The starting design is a 91-residue minibinder whose three helices sit against a DUF6789 family protein from Catalinimonas.

Target: MMEKSLFKKIVYPALSATSTMTMFSYAVSYLVNDQFKEPKLLSSLFLSPGRQKANEPPVGGFLLHYLVGMIFATVYQLFWKHIFRFPKWKDGIIYGTVCGLIGMLTWKLTFTLHKSPPDIKLKSYLFHLLIAHLIFGVTLTWTERKLGRKS

Starting design: MSESEEERLLKALELYALAEAEGVEDPEVYEAILSYYYDGDMEAYKALLDYLGDLGDDMDIMDKFMSGFIKGLIKILYKKLKKEDKKEEKE

The predicted pose of the binder on its target:
């Protein structure tokens, strides 16, 4: 019972929300021909500098990206829902905005403190991050509520 | 004295009926209904009624929007993969 609730409240929503935001980032990257792919940047900054070649999968970056998604989903359950007991999709937008502002700050600090950050359009990347986290927050709320109901 | 025990029982049963009608399986919802009944917290009753009262309509809106959005993302990504495959075939 508790393990099934953990998967329905945290694990599946985190996987769904992170996957949807990542698909958005990849789609935007292709549409505007810029580097907005979080997993590739994470691999480049933290795991293997120079490993991020055009056709090489950023496996470490994907794992780290989903771990961060799990953390945000856990914070959502332990703190956000404790304050806003039965959140609706609009509260998912608000949580996504909070996560996005945290993400923008964290990524800006990472690029500032890193010795050899990738050469990208950082302002555009950070703006896209805000939108991507809005998508994360809405998807998180939608998936959890959907899994809490009979199909 | 804002509620009698009978009034609180009837309101708790109303919340339960709404949850069952909406197919709610989340035990936190049913635990909150019981907490309202035992503690008599009118703010909890209002929050549960608001959540359960439009849950079906709210989920319908979200299902349509999210399905369309994700389908759009998949279409963009598939179209780009197909374009890259054709480029590699010509090289």

The binder's long third helix lays hydrophobic side chains along the target's helices, from Trp89 and Trp142 across to Met23 and Tyr30. Acidic binder residues meet the target's Lys9, Lys88, Arg145 and Arg149, while the binder's first loop makes backbone hydrogen bonds to the target's Gly148 and Lys150.

All structures and binding outcomes here come from computer prediction, with nothing measured in the lab. Each step alters the current lead, the best design so far, and its replacements are kept only if the prediction improves.

## Step 1: positions 25, 32, 62 and 69

What does p.Glu25Asp + p.Ala32Phe + p.Met62Lys + p.Phe69Met do? Predicted affinity decreases sharply, and no reliable pose emerges. In the lead, binder Glu25 pairs with target Lys8, while binder Ala32, Met62 and Phe69 rest on target Phe86, Trp89 and Ile135, respectively. Putting a charge in place of Met62's nonpolar packing is one plausible cost.

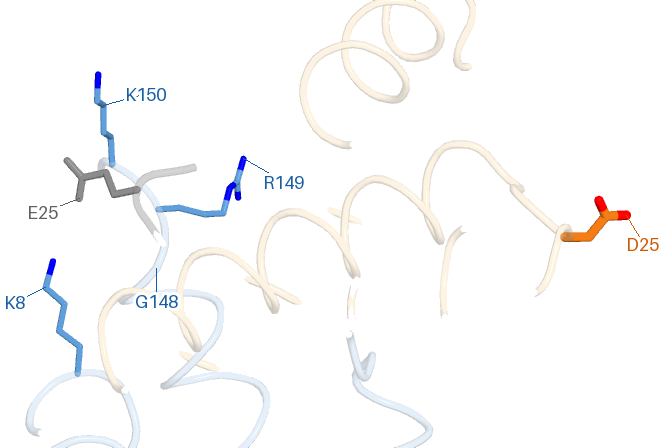
p.Glu25Asp overlaid on the lead's pose near target Lys8, Gly148 and Lys150, with the old side chain gray, the new one orange and target residues blue. Here and below, any dashes link polar atoms that lie close in one sampled model; only those that persist from model to model count as bonds in the text.

## Step 2: positions 22, 25, 50 and 58

How does p.Glu22Gln + p.Glu25Asp + p.Asp50Lys + p.Asp58Glu fare? Predicted binding is reduced. The pose shifts, and binder positions 22, 50 and 58 lose their salt bridges to target Arg149, Lys88 and Arg145. Binder Asp25 finds target Lys81 instead of Lys8, apparently too little compensation.

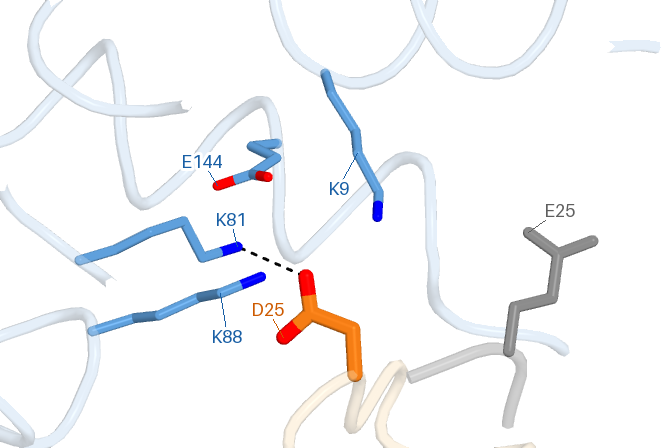
p.Glu25Asp with the old binder overlaid on the new pose, near target Lys9, Lys81 and Glu144.

## Step 3: positions 28, 48 and 55

What follows from p.Glu28Arg + p.Leu48Ala + p.Leu55Asn? The predicted effect is strongly negative. Binder Glu28 bridged target Lys9 and Lys81; arginine pairs with target Glu144 but puts a positive charge beside Lys9. The smaller binder Ala48 only grazes target Phe86, and binder Asn55 swaps packing on target Arg149 for a backbone hydrogen bond.

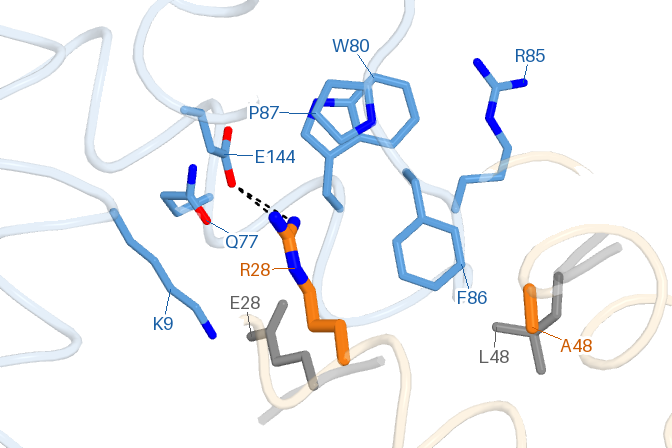
p.Glu28Arg + p.Leu48Ala near target Lys9, Phe86 and Glu144.

## Step 4: positions 22, 26, 55 and 80

Where does p.Glu22Arg + p.Asp26Asn + p.Leu55Arg + p.Lys80Arg lead? It is predicted to destabilize the complex severely, leaving the binder's placement uncertain. The binder gives up the acids that paired with target Arg149 and Lys9. Both Arg22 and Arg55 would face the target's Arg149, so repulsion may contribute.

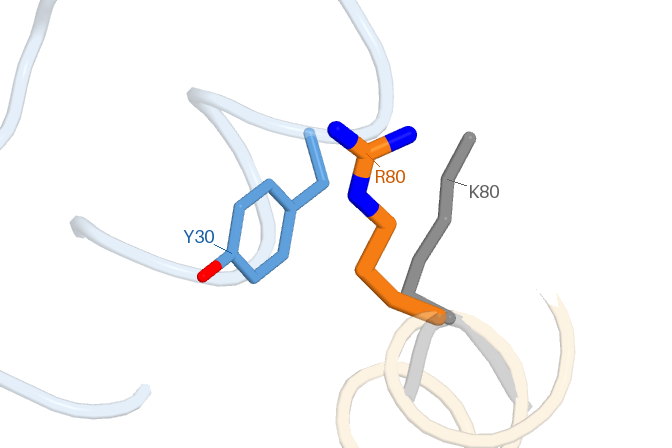
p.Lys80Arg beside target Tyr30.

## Step 5: positions 61, 75 and 91

What happens with p.Ile61Phe + p.Lys75Asn + p.Glu91Asn? Predicted affinity increases, and this becomes the current lead. None of these binder positions had a lasting target contact, but Phe61 now lies against target Trp89. That aromatic packing is the likeliest explanation, since both asparagines stay off the interface, though it is not tested alone.

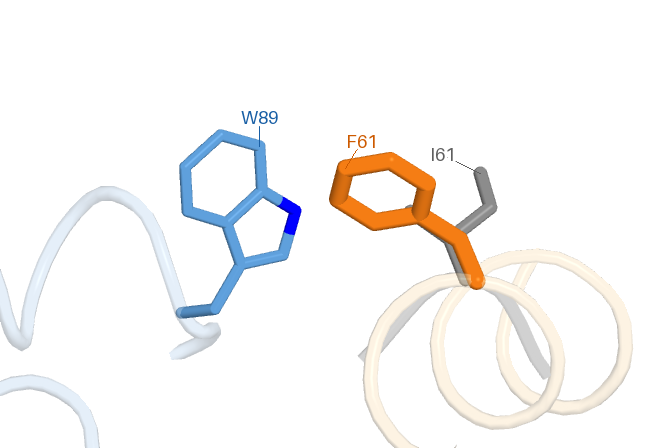
p.Ile61Phe beside target Trp89.

## Step 6: positions 22, 62, 67 and 74

How does the complex respond to p.Glu22Gln + p.Met62Phe + p.Ser67Thr + p.Ile74Lys? Predicted binding is greatly reduced, with no dependable pose. Binder Gln22 lacks the charge that paired with target Arg149, and a rigid ring at binder position 62 may fit target Trp89 less well than flexible methionine. Binder positions 67 and 74 had little or no contact.

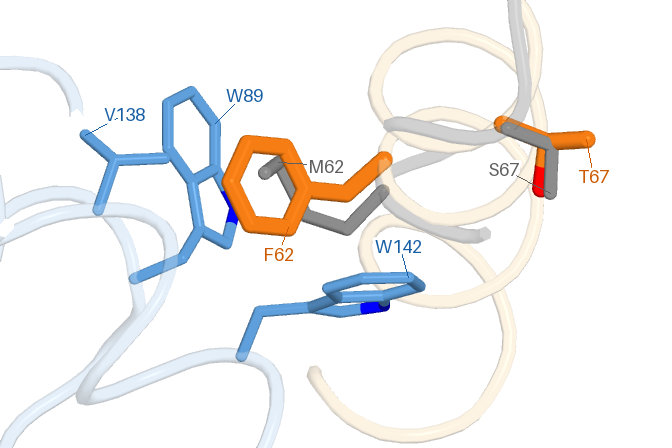
p.Met62Phe + p.Ser67Thr near target Trp89, Val138 and Trp142.

## Step 7: positions 50, 54 and 80

What comes of p.Asp50His + p.Asp54Glu + p.Lys80Tyr? Predicted affinity decreases steeply, and the binder cannot be placed with confidence. Both binder aspartates paired with target Lys88; histidine removes one negative charge and glutamate lengthens the other's reach, possibly disrupting that arrangement. Binder Lys80, which lay against target Tyr30, also changes shape.

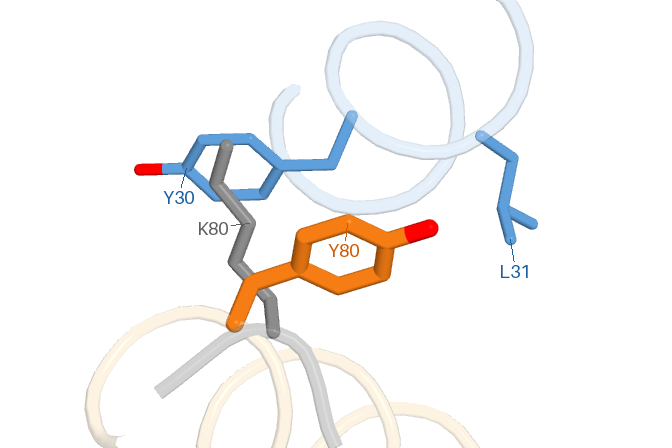
p.Lys80Tyr near target Tyr30 and Leu31.

## Step 8: positions 24, 25, 28 and 74

What is the effect of p.Val24Ile + p.Glu25Leu + p.Glu28Asp + p.Ile74Tyr? The predicted effect is heavily negative, and the pose is unresolved. Binder Leu25 removes an acid beside target Arg149 and Lys150, while the shorter binder Asp28 may struggle to reach both target Lys9 and Lys81.

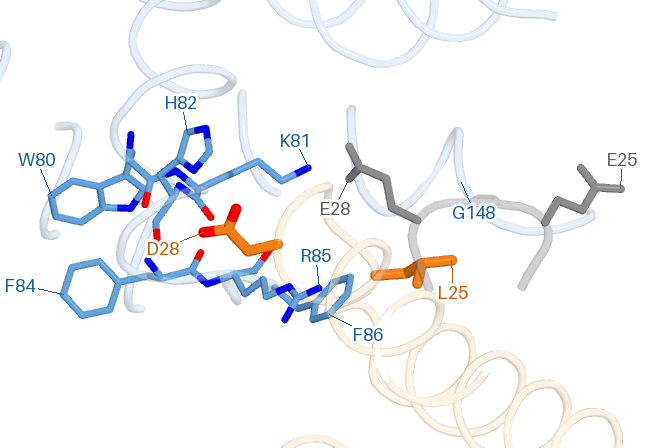
p.Glu25Leu + p.Glu28Asp overlaid on the lead's pose near target Lys81, Phe86 and Gly148.

## Step 9: positions 13, 24, 43 and 55

How does p.Leu13Lys + p.Val24Ile + p.Glu43Asp + p.Leu55Tyr turn out? Predicted binding is improved, and all four replacements join the current lead. Binder Leu55 packed only on target Arg149; tyrosine lies against both Arg145 and Arg149 and hydrogen-bonds to Arg145's backbone. Binder Tyr51 also gains a hydrogen bond to that arginine. The other three replacements make little or no contact, making Tyr55 the probable contributor.

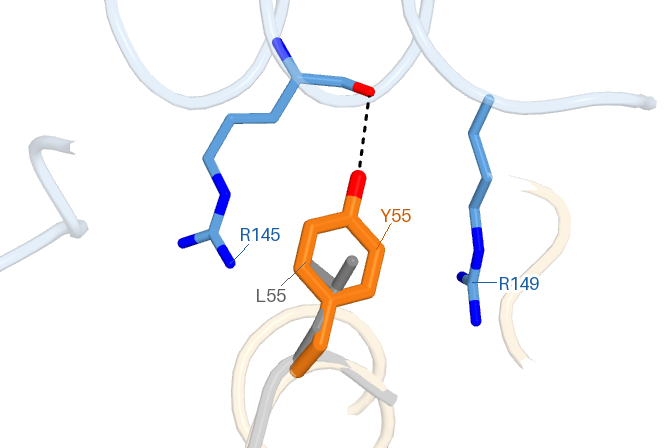
p.Leu55Tyr beside target Arg145 and Arg149.

## Step 10: positions 32, 51, 58 and 73

What does p.Ala32Ile + p.Tyr51Gln + p.Asp58His + p.Leu73Ile bring? It is predicted to destabilize the complex substantially. Binder Gln51 loses the ring that covered target Phe86 and Arg145, and binder His58 forfeits the salt bridge to Arg145 and the hydrogen bond to target Trp89. Both isoleucines keep their predecessors' partners, so they seem less likely causes.

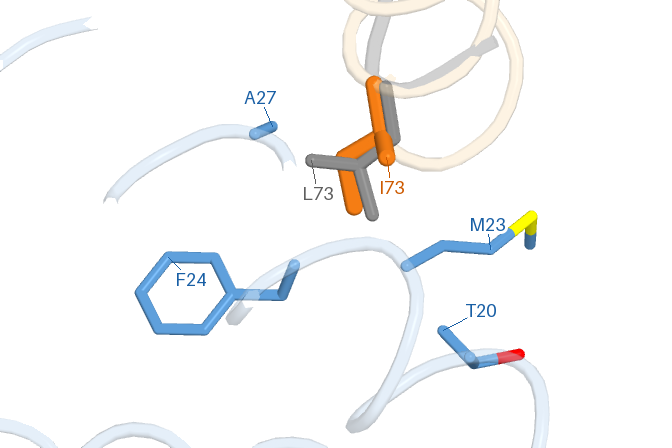
p.Leu73Ile near target Thr20, Met23, Phe24 and Ala27.

## Step 11: positions 59, 69 and 73

What results from p.Met59Lys + p.Phe69Asp + p.Leu73Asp? Predicted affinity decreases drastically, without a credible pose. The binder's new aspartates would face target Ile135, Met23 and Phe24, where burying charge should be costly. Binder Lys59 would add positive charge where methionine packed against target Arg145 and Lys146.

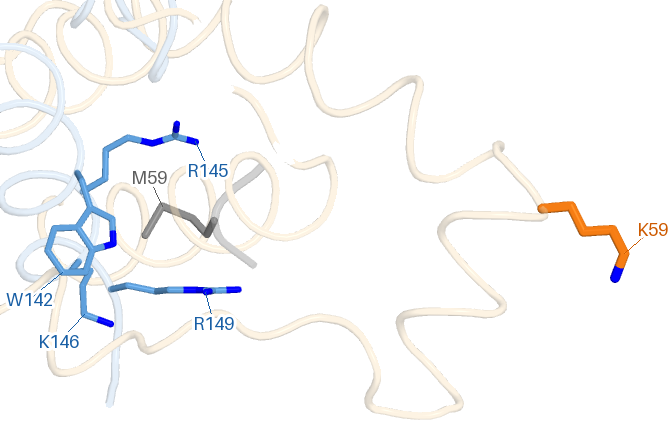
p.Met59Lys overlaid on the lead's pose near target Trp142, Arg145 and Lys146.

## Step 12: positions 48, 50, 55 and 80

How does p.Leu48Phe + p.Asp50Ser + p.Tyr55Trp + p.Lys80Arg compare? Predicted binding is much reduced. Binder Trp55 still covers target Arg145 and Arg149 but loses tyrosine's hydrogen bond. Binder Ser50 hydrogen-bonds to target Lys88 without a salt bridge, and binder Phe48 scarcely meets target Phe86. Binder Arg80 keeps the contact with target Tyr30.

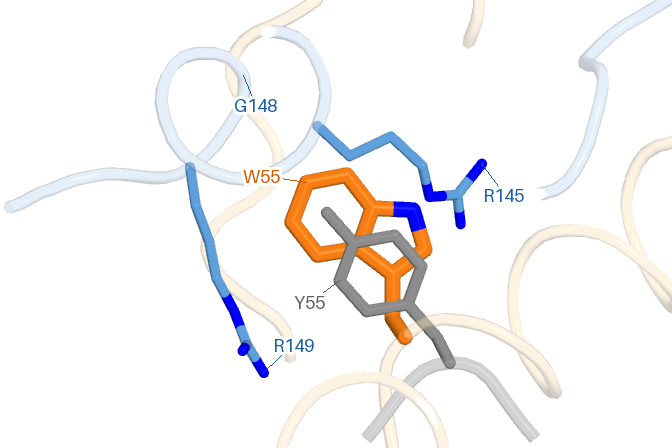
p.Tyr55Trp near target Arg145, Gly148 and Arg149.

## Step 13: positions 48, 51, 55 and 63

What happens under p.Leu48Phe + p.Tyr51Glu + p.Tyr55Arg + p.Asp63Lys? The predicted effect is severely negative, with no trustworthy pose. The binder loses both tyrosines that packed on target Arg145. Its Lys63 also reverses the charge that paired with target Lys146, plausibly adding repulsion.

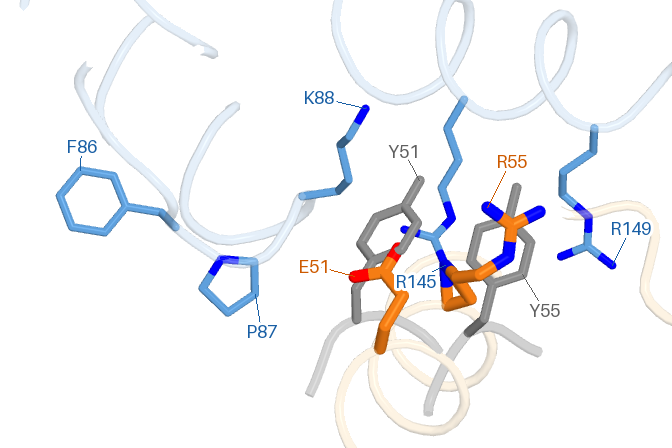
p.Tyr51Glu + p.Tyr55Arg near target Phe86, Arg145 and Arg149.

## Step 14: positions 53, 58, 69 and 70

Where does p.Gly53Ala + p.Asp58Glu + p.Phe69Leu + p.Ile70Phe take the design? It is predicted to stabilize the complex and becomes the current lead. Binder Glu58 trades a salt bridge to target Arg145 for one to Lys88, and packs on target Trp89 while hydrogen-bonding to its backbone. Binder Leu69 keeps target Ile135 but releases Thr20, which binder Phe70 covers along with Trp142. Binder Ala53 makes no lasting contact but may steady the helix. Glu58 also appeared in step 2, so any benefit may depend on context.

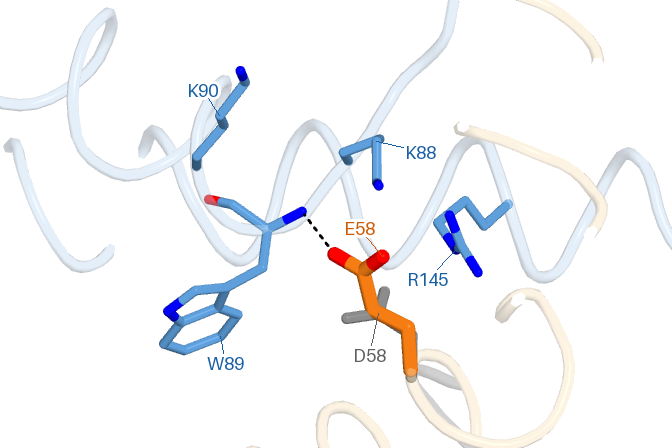
p.Asp58Glu near target Lys88, Trp89 and Arg145.

## Step 15: positions 28, 55 and 65

What does p.Glu28Ala + p.Tyr55Leu + p.Phe65Tyr change? Predicted affinity decreases considerably. Binder Ala28 loses the salt bridges to target Lys9 and Lys81, binder Leu55 only brushes target Arg145 and Arg149, and binder Tyr65 no longer packs on target Trp89. Any of these losses could contribute.

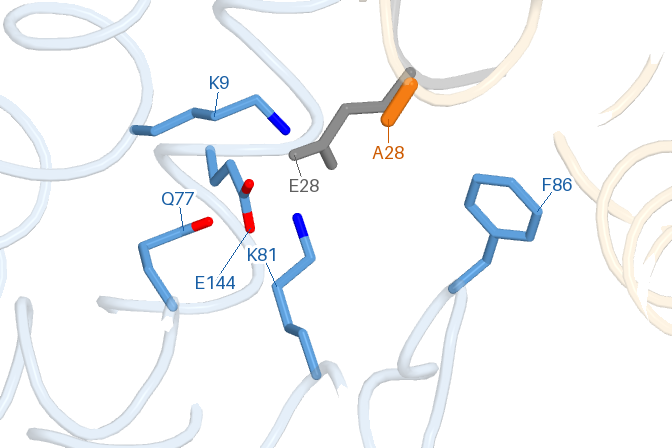
p.Glu28Ala near target Lys9, Lys81 and Phe86.

## What the predictions favor

The best design comes from step 14 and carries the replacements from steps 5, 9 and 14. Its predicted binding is greatly improved over the start, with a confidently modelled interface.

Final design: MSESEEERLLKAKELYALAEAEGIEDPEVYEAILSYYYDGDMDAYKALLDYLADYGDEMDFMDKFMSGLFKGLINILYKKLKKEDKKEEKN

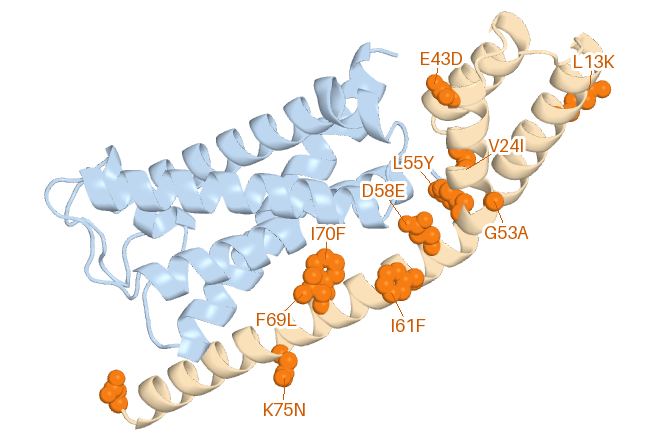
The whole final complex, with the target pale blue, the binder pale orange and side chains that differ from the start as orange spheres.

Because replacements came in groups, preferences at single positions are inferences. The predictions favor a continuous hydrophobic face on the binder's third helix. Binder Phe61, Met62 and Phe65 surround target Trp89, and binder Met66 and Phe70 cover target Trp142. Binder Leu69, Leu73, Ile76 and Leu77 extend that face over target Ile135, Met23 and Ala27.

Around it, the predictions favor acids facing the target's basic residues: binder Glu22 for Arg149, Asp26 and Glu28 for Lys9, Asp50, Asp54 and Glu58 for Lys88, and Asp63 for Lys146. Binder Leu48 and Tyr51 suit target Phe86. At binder position 55, tyrosine appears best among the residues tried, combining packing on target Arg145 and Arg149 with a hydrogen bond.

The predictions argue against charging the hydrophobic face, neutralizing or reversing the paired acids, and giving up either binder Tyr51 or Tyr55.